The starting design was a nanobody modelled against a phosphoribosyltransferase domain-containing protein from the Parcubacteria group.

Starting nanobody: EVQLVESGGGLVQPGGSLTLSCAASGFTFSTAIMAWYRQAPGKKRELVAGIISPRYTVYMDSVKGRFTISRDNAKNSVYLQMNSLRAEDTAVYYCARILGSYSDEYGEGESWGQGTLVTVSS

Target: MKRVRRYTWRQFDRDVRVITQRLRRTQKRFDGVWGPPRGGLALAVVLSHALGIPFCTRPRSRRTLIVDDIVDTGKTLRAFAGTHTLVTIFYHRKSIVEPDVWVSEKKKLWILFPWEKSR

Co-folded model of the target and the binder:
């Protein structure tokens, strides 16, 4: 039985502010933000607004910010490692990819995102 | 069981309008991310619009300014108002509940409706 960490919209808002501040300190310029569908959608849209950069339906260049809610195995994000700036909220240490920016280590918990809540 | 039921599709002339509706059940709707996708014949399903609870919307570039996504949490419903319709908007439109990468990666089910056909022609 997996232990579950319930992640809230309030925590999401806080973590977006942390990510935004860290990205601004890098002084890197991005031509847009893209998240792999579909789990990356929320973070991509919100960071597009927070950073004032376009939301992208696909990566446009090496300057496109790549974001996802969690990186667990790293298989999805592997194609962008070393070529793009990568951001996630959660990072699993067993992942073959470490994002450039991440907020929390996943550890052994199952992360239940607020948009995935069952009744 | 998650259920998504689209309605409101039909035949419309270019420049016309339609409102699509999606009734949802089987999950906590008020915190969910809901989206409309469309699939034209022979093409891949593509994102049209998303409504990110609590306060953000997103649109593909070709529909910005013409389409509006909205939700009614009391009715567990999401809507797509489509104005200034064009022939290239012809597609089956699907309502979707967006899941996280973690859920997608480990086989948590995708949640799609059956679709509603929109045909824009003279």
């Amino acid at each position: 039985m997996k232990r579950v960490r319930r992640y809230t919209w309030r925590q999401f808002d806080r973590d977006v502010r942390v990510i935004t501040q860290r990205l601004r300190r890098t002084q890197k310029r991005f031509d847009g933000v893209w998240g792999p569908p579909r789990g990356g959608l929320a973070l991509a849209v919100v960071l597009s607004h927070a950073l004032g950069i376009p939301f992208c339906t696909r990566p446009r260049s090496r300057r496109t910010l790549i974001v996802d809610d969690i990186v667990d195995t790293g298989k999805t994000l592997r194609a962008f490692a070393g070529t793009h700036t990568l951001v996630t909220i959660f990072y699993h240490r067993k992942s073959i990819v470490e994002p450039d920016v991440w907020v929390s280590e996943k550890k052994k918990l199952w992360i239940l995102f607020p948009w995935e809540k069952s009744r | 069981e998650v259920q998504l039921v689209e309605s409101g599709g039909g035949l419309v002339q270019p420049g016309g309008s339609l409102t699509l509706s999606c009734a949802a059940s089987g999950f906590t709707f008020s915190t969910a991310i809901m989206a409309w996708y469309r699939q034209a014949p022979g093409k891949k399903r593509e994102l049209v619009a998303g409504i990110i609870s609590p306060r953000y919307t997103v649109y593909m570039d070709s529909v910005k300014g013409r389409f509006t996504i909205s939700r009614d949490n009391a009715k567990n419903s999401v809507y797509l108002q489509m104005n200034s319709l064009r022939a290239e908007d012809t597609a089956v439109y699907y309502c979707a509940r967006i899941l996280g990468s973690y859920s997608d990666e480990y086989g948590e089910g995708e949640s799609w409706g059956q679709g509603t056909l929109v045909t824009v022609s003279s």

All structures and binding effects here are model predictions, and experiments might disagree. Residues are numbered sequentially along each chain, not by an antibody scheme.

The nanobody's CDR1 lay against target W9 and the stretch from P114 to S118, while CDR2 covered a largely hydrophobic target helix carrying L41, V45 and V46. CDR3 reached into a more polar region lined by target R38, D68, D69 and E116.

## Candidate 1: R55K and Y106R

Pairing R55K in CDR2 with Y106R in CDR3 left predicted binding about the same. Binder R55 had only grazed target D13, and the lysine found no lasting partner. At position 106, arginine gave up the tyrosine's hydrogen bond to target D72 but still lay against target W110, as a flat cation can on an aromatic ring. The starting design remained the running best.

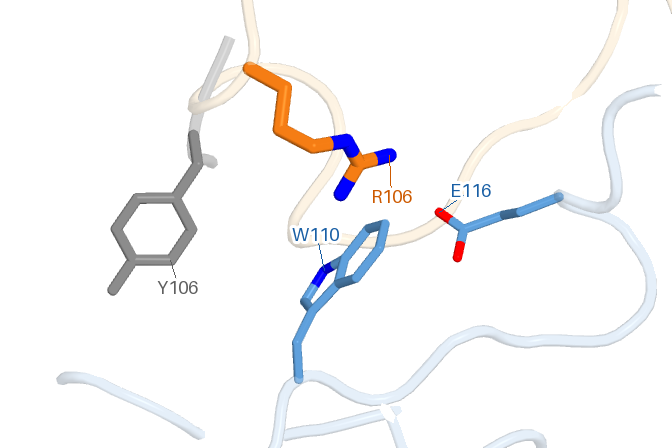
Y106R is shown near target W110 and E116, with the old binder laid onto the new pose, the old side chain gray, the new one orange and target residues blue. In every panel, a dashed line is a polar contact in that particular model; only those that persist from model to model count as bonds in the text.

## Candidate 2: F27W and V58W

Two tryptophans, F27W in CDR1 and V58W in CDR2, came out level in the prediction and were not kept. Binder W27 made no stable contact, while W58 retained the valine's partners, target V45 and F55, and added L41. The nanobody shifted, gaining contacts with target H49, T57 and P37 as CDR1 lost others with target K117 and P114. These changes may have cancelled out.

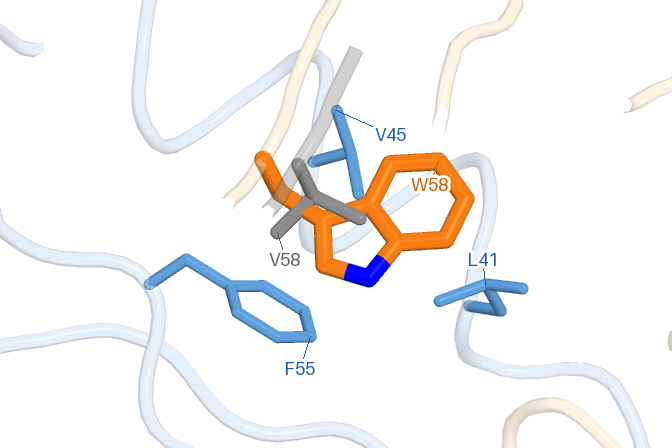
V58W is shown with target L41, V45 and F55.

## Candidate 3: P54H

The CDR2 mutation P54H made no appreciable difference to expected affinity. Neither proline nor histidine held a contact with the target, which probably explains the indifference. The running best was unchanged.

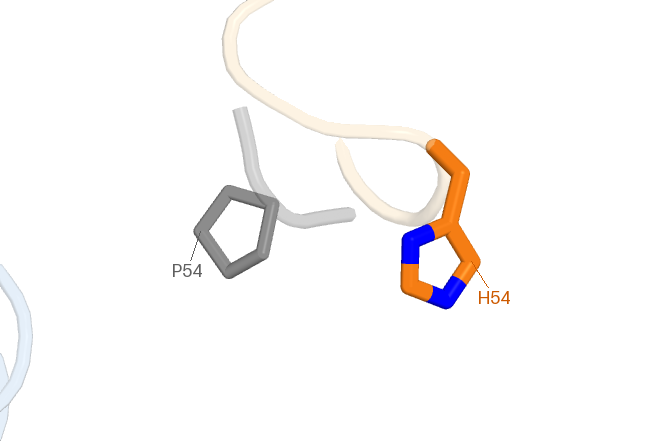
P54H is shown with the old binder laid onto the new pose and no target residue near enough to draw.

## Candidate 4: G100S

G100S, in CDR3, was predicted to improve binding. Glycine had offered only a backbone hydrogen bond to target E116. Serine kept it, added a side-chain hydrogen bond to the same residue and rested against target F113, although binder S53 lost touch with target W9. A small hydroxyl seems well suited to this space between an acid and an aromatic ring. This candidate became the running best, carrying S100 forward.

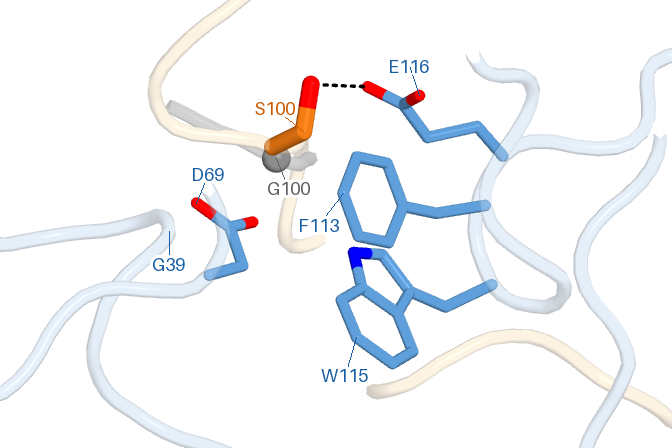
G100S is shown among target G39, D69, F113, W115 and E116.

## Candidate 5: S100G and Y102G

Combining the reversion S100G with Y102G, also in CDR3, was predicted to diminish binding greatly. The serine's side-chain contacts vanished, as did the tyrosine's packing against target I70, D72, K106, W110 and I111. Neighbouring loop residues lost bonds to target R38, G39 and E116. Two glycines may have left the loop too flexible, though this pair alone could not apportion the loss.

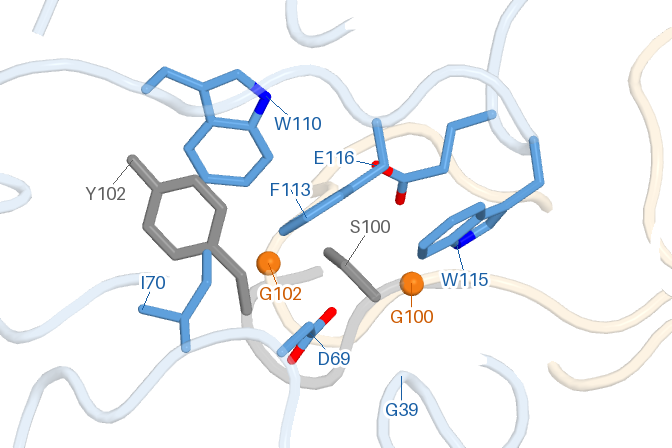
S100G and Y102G are shown with target residues including I70, W110, F113 and E116.

## Candidate 6: I52N and L99K

With I52N in CDR2 and L99K in CDR3, the nanobody was far less likely to bind, by the model. Binder I52 had sat against target L41 and V45, and L99 had shared a backbone hydrogen bond with target G39. The variant could not be placed reliably, so its contacts were unknown. A polar amide on a hydrophobic patch and a positive charge near target R38 were both plausible liabilities.

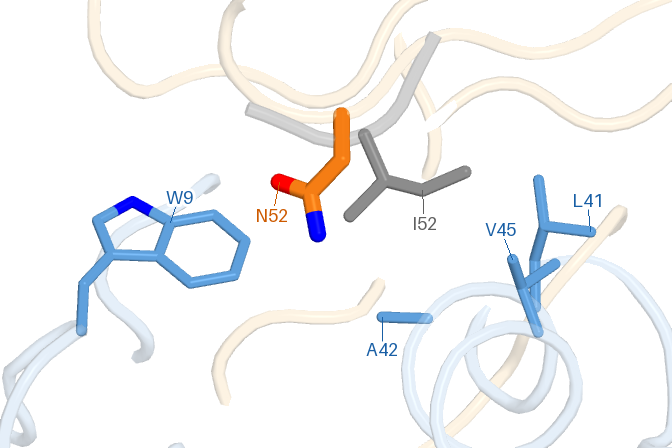
I52N is shown near target W9, L41, A42 and V45, with the variant laid onto the earlier design's pose.

## Candidate 7: L99D

On its own, L99D came out far behind in the prediction. The aspartate preserved the backbone bond to target G39 and even formed a salt bridge with target R38. However, binder T28 lost its hold on target K117, and binder S100 lost its backbone bond to target E116. Repulsion from that nearby glutamate, or the cost of burying a charge, may have outweighed the new bridge.

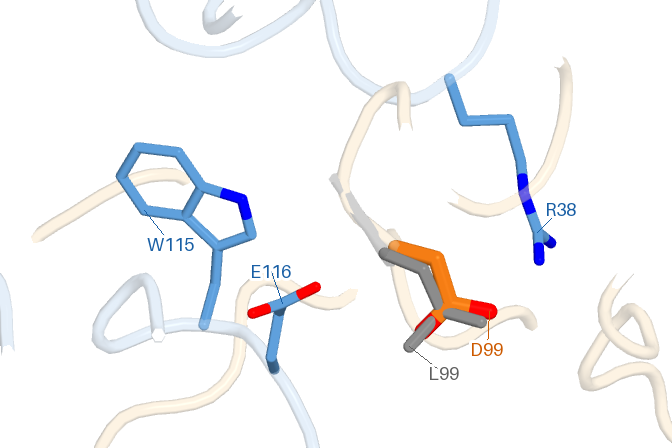
L99D is shown with target R38, W115 and E116.

## Candidate 8: S103K

Expected affinity held roughly steady with S103K in CDR3. Lysine replaced the serine's hydrogen bond to target E116 with a salt bridge, and also reached target W110 and the backbone of I111. Meanwhile, the binder's S100 side chain switched from target E116 to D69, and binder S101 lost its backbone bond to D69. The network seemed rearranged more than enriched, and the mutation was dropped.

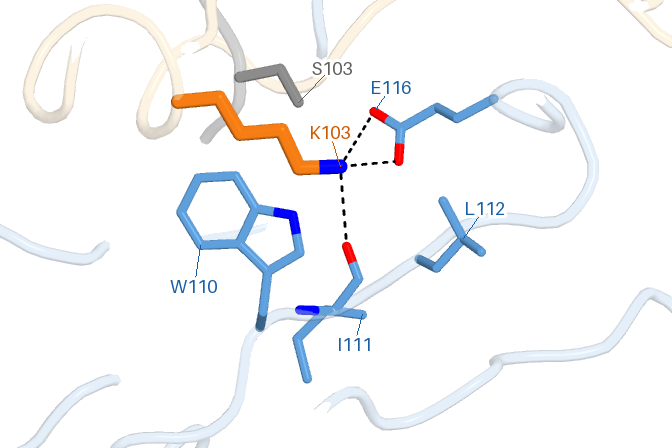
S103K is shown beside target W110, I111, L112 and E116.

## Candidate 9: Y102G

Y102G, this time with S100 in place, left predicted binding essentially unchanged and was not adopted. Glycine merely brushed target I70 and W110, so the tyrosine's broad packing was apparently dispensable here. This candidate differed from candidate 5 only at position 100, suggesting that the serine let the loop tolerate losing the ring.

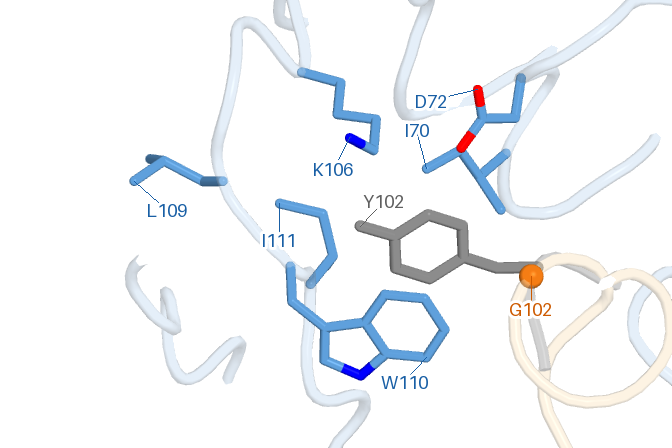
Y102G is shown with target I70, D72, K106, L109, W110 and I111.

## Candidate 10: T28S and S101P

Together, T28S in CDR1 and S101P in CDR3 were expected to reduce affinity sharply. Binder S28 kept the backbone bond to target K117. Proline at 101 touched target G39 but forfeited the serine's hydrogen bonds to target D68 and D69, and other CDR3 contacts with target R38 and T73 disappeared. Having neither a hydroxyl nor a backbone NH to donate, proline was the likelier cause, although it was not tested alone.

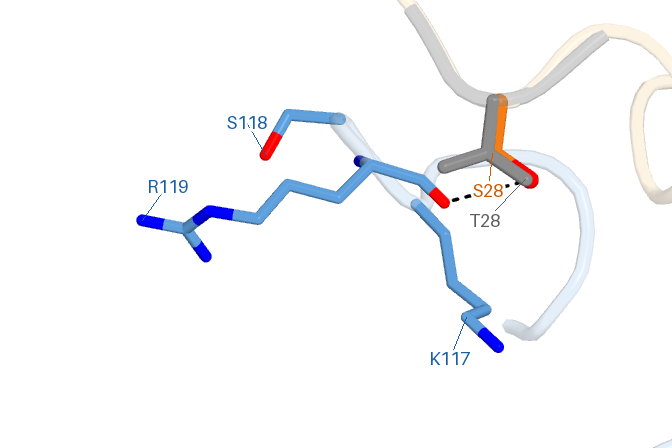
T28S is shown alongside target K117, S118 and R119.

## Candidate 11: S101N

S101N was predicted to impair binding. Asparagine still hydrogen-bonded to target D68 and reached the target backbone at P36, R38 and G39, but the serine's bonds to target D69 were gone. Proline had lost those too, which suggests that bridging both aspartates mattered more than finding new partners.

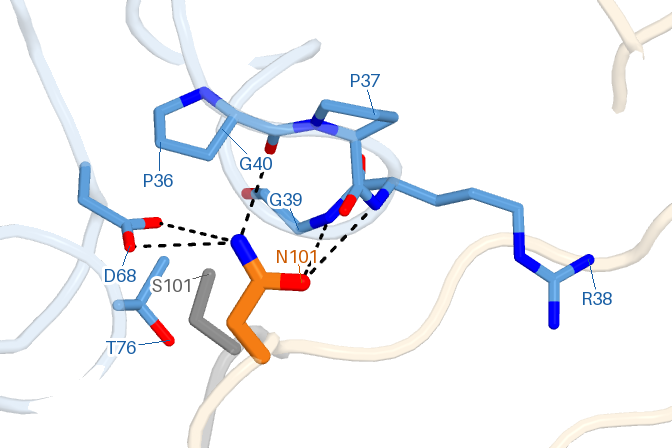
S101N is shown with target P36 through G40, D68 and T76.

## Candidate 12: L99Y and Y102V

The CDR3 pair L99Y and Y102V came out behind in the prediction. Binder Y99 maintained the backbone bond to target G39, while V102 retained only target I70 and W110 from the tyrosine's partners. Binder L47 and I98 also parted from target F55 and L41, respectively. Since glycine had been tolerated at 102, the bulkier residue at 99 was a reasonable suspect, though branched valine could have had its own cost.

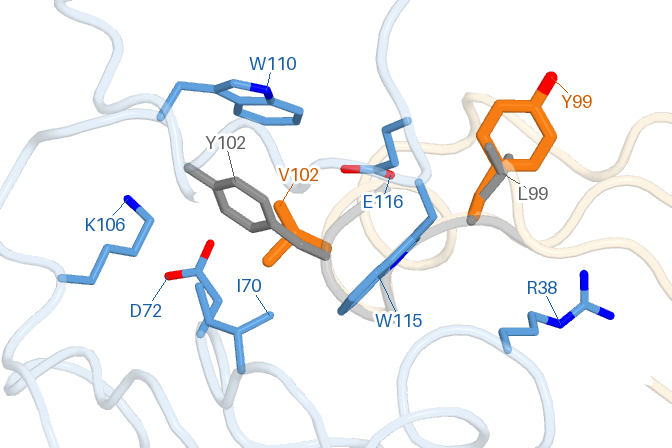
L99Y and Y102V are shown with target residues including R38, I70, W110 and E116.

## Candidate 13: R97K

R97K, at the base of CDR3, made the nanobody less likely to bind, by the model. Arginine had lain against target E116 and bonded to its backbone, while its own backbone bonded to target R38. Lysine only skimmed target W115 and E116, and binder W112 lost contact with R38. Charge alone seemed insufficient without arginine's reach and hydrogen-bonding geometry.

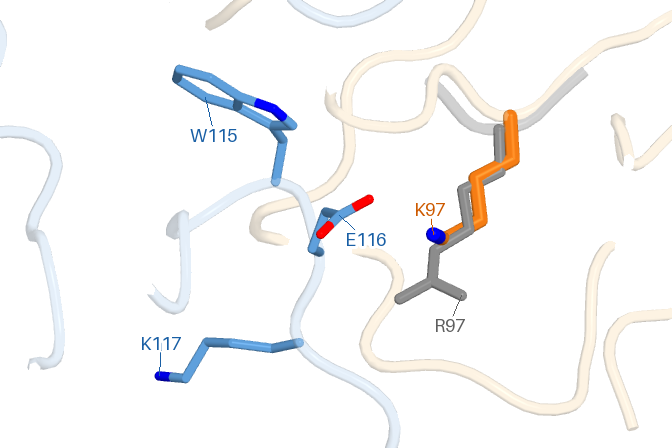
R97K is shown near target W115, E116 and K117.

## Candidate 14: A32L and S100M

A32L in CDR1, combined with S100M in CDR3, was predicted to impair binding severely. Binder A32 had made only glancing contact with target W115, whereas S100 had engaged target F113 and E116. No dependable pose emerged for the variant. Both mutations added bulk and methionine removed the hydroxyl, so crowding and a lost hydrogen bond were possible explanations.

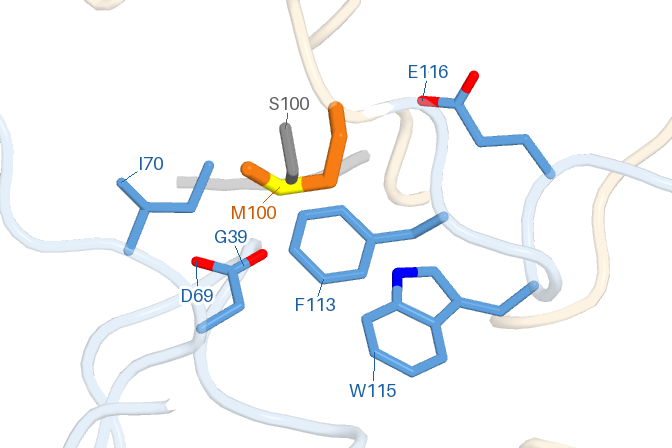
S100M is shown with target residues including D69, F113, W115 and E116.

## Candidate 15: I52Y and E105T

Introducing I52Y in CDR2 and E105T in CDR3 was expected to reduce affinity. The tyrosine kept target V45, left L41, and spread onto W9, A42 and V46, bonding to the A42 backbone. Threonine removed a negative charge near target D72 but also gave up the glutamate's hydrogen bond and packing with target T73. Binder Y102 lost target I111 as well. Either mutation could have been responsible.

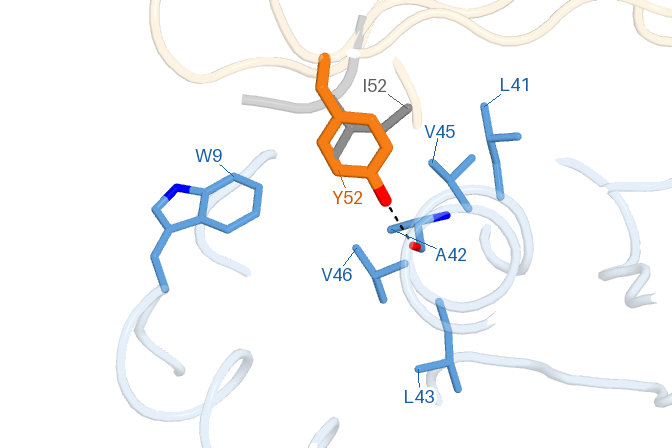
I52Y is shown against target W9, L41, A42, L43, V45 and V46.

## Candidate 16: S53L and S100K

S53L in CDR2 with S100K in CDR3 was predicted to diminish binding. Binder S53 had lacked a steady partner, and leucine scarcely reached target W9. The lysine formed a salt bridge with target E116 and stretched across target I70, W110, I111 and F113. However, binder Y102 and S103 lost their contacts with I111 and E116, respectively, so the long side chain may have displaced its own neighbours.

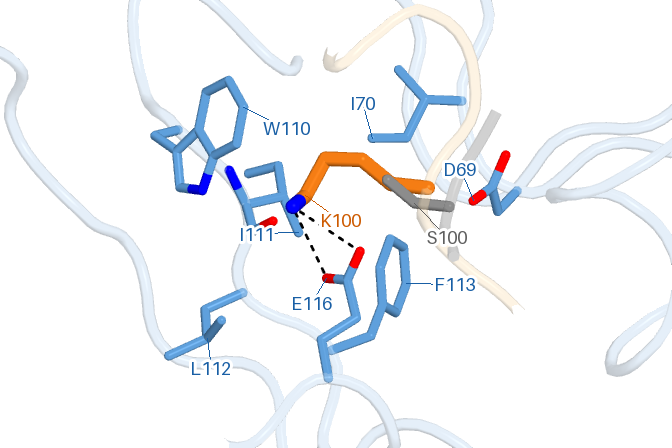
S100K is shown among target residues including I70, W110, I111, F113 and E116.

## Candidate 17: I98L and S100G

The CDR3 mutations I98L and S100G fell far behind the running best in the prediction. Binder I98 had nestled against target R38 and L41, but the variant's placement was too uncertain to reveal new contacts. Losing the S100 hydroxyl probably contributed, and leucine's different branching may have added to the cost. The running best still carried G100S alone.

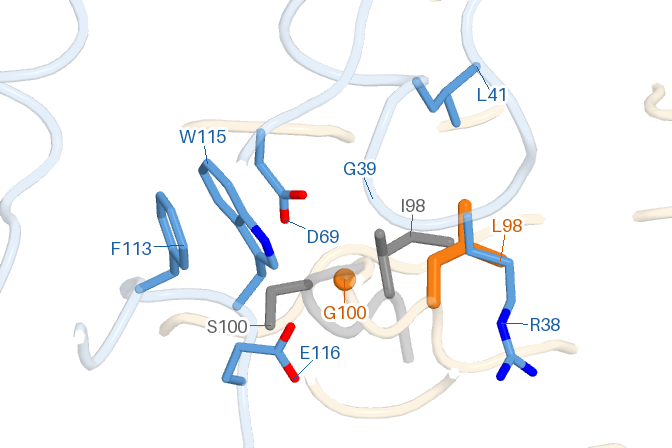
I98L and S100G are shown with target residues including R38, L41, F113 and E116.

## Candidate 18: T31S and V58A

T31S in CDR1 and V58A in CDR2 were together predicted to boost binding. Binder S31 kept the threonine's hydrogen bonds with target W9 and P114, added a side-chain bond to W9 and touched target K117. Alanine at 58 let go of target V45 but stayed against F55. The new CDR1 contacts offered a plausible explanation, but neither mutation was isolated. Both were carried into the running best.

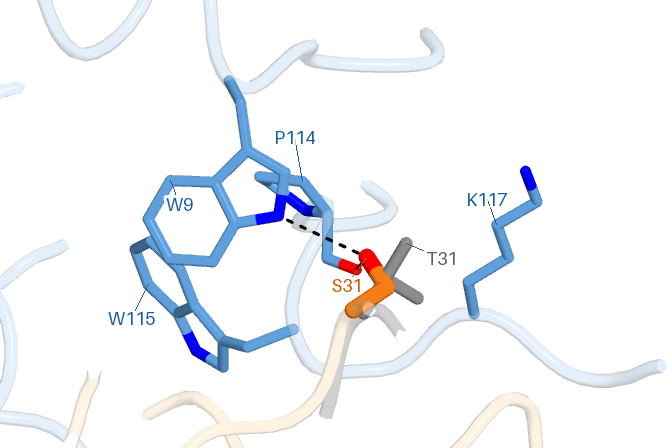
T31S is shown with target W9, P114, W115 and K117.

## The resulting design and what the target favors

Candidate 18 was the best overall. With T31S, V58A and G100S, it came out far ahead of the starting design in the prediction, and its interface was modelled confidently.

Final nanobody: EVQLVESGGGLVQPGGSLTLSCAASGFTFSSAIMAWYRQAPGKKRELVAGIISPRYTAYMDSVKGRFTISRDNAKNSVYLQMNSLRAEDTAVYYCARILSSYSDEYGEGESWGQGTLVTVSS

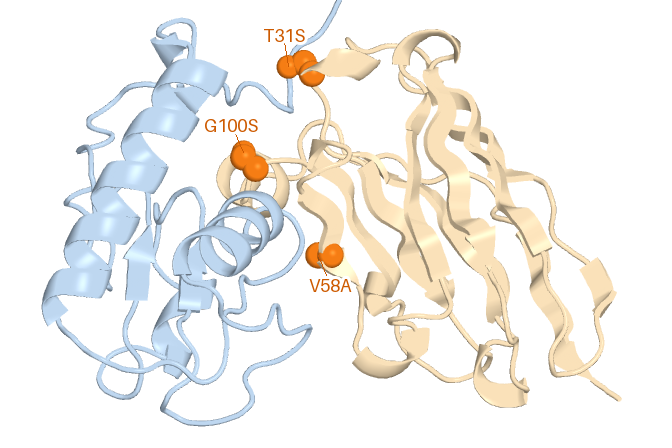
The whole final complex is shown with the target pale blue, the binder pale orange and side chains that differ from the start as orange spheres.

The predictions favored a CDR3 with small hydrogen-bond donors facing the target's acids: S100 for target E116, and S101 for target D68 and D69. They preferred arginine to lysine at binder position 97, and every candidate that altered the hydrophobic I52, I98 or L99 fell behind, though mostly alongside another mutation. In CDR1, T28 and S31 held target K117 and W9, and serine at 31 was favored together with alanine at 58. Binder positions 27, 54, 55, 102, 103 and 106 each tolerated a substitution.

The predictions argued against aspartate at 99, asparagine at 101 and glycine at both 100 and 102. Less directly, they also disfavored long side chains at 100 and proline at 101. Added salt bridges brought no predicted gain, and the favored binder kept compact polar side chains at the acidic site and hydrophobic ones on the neighbouring helix.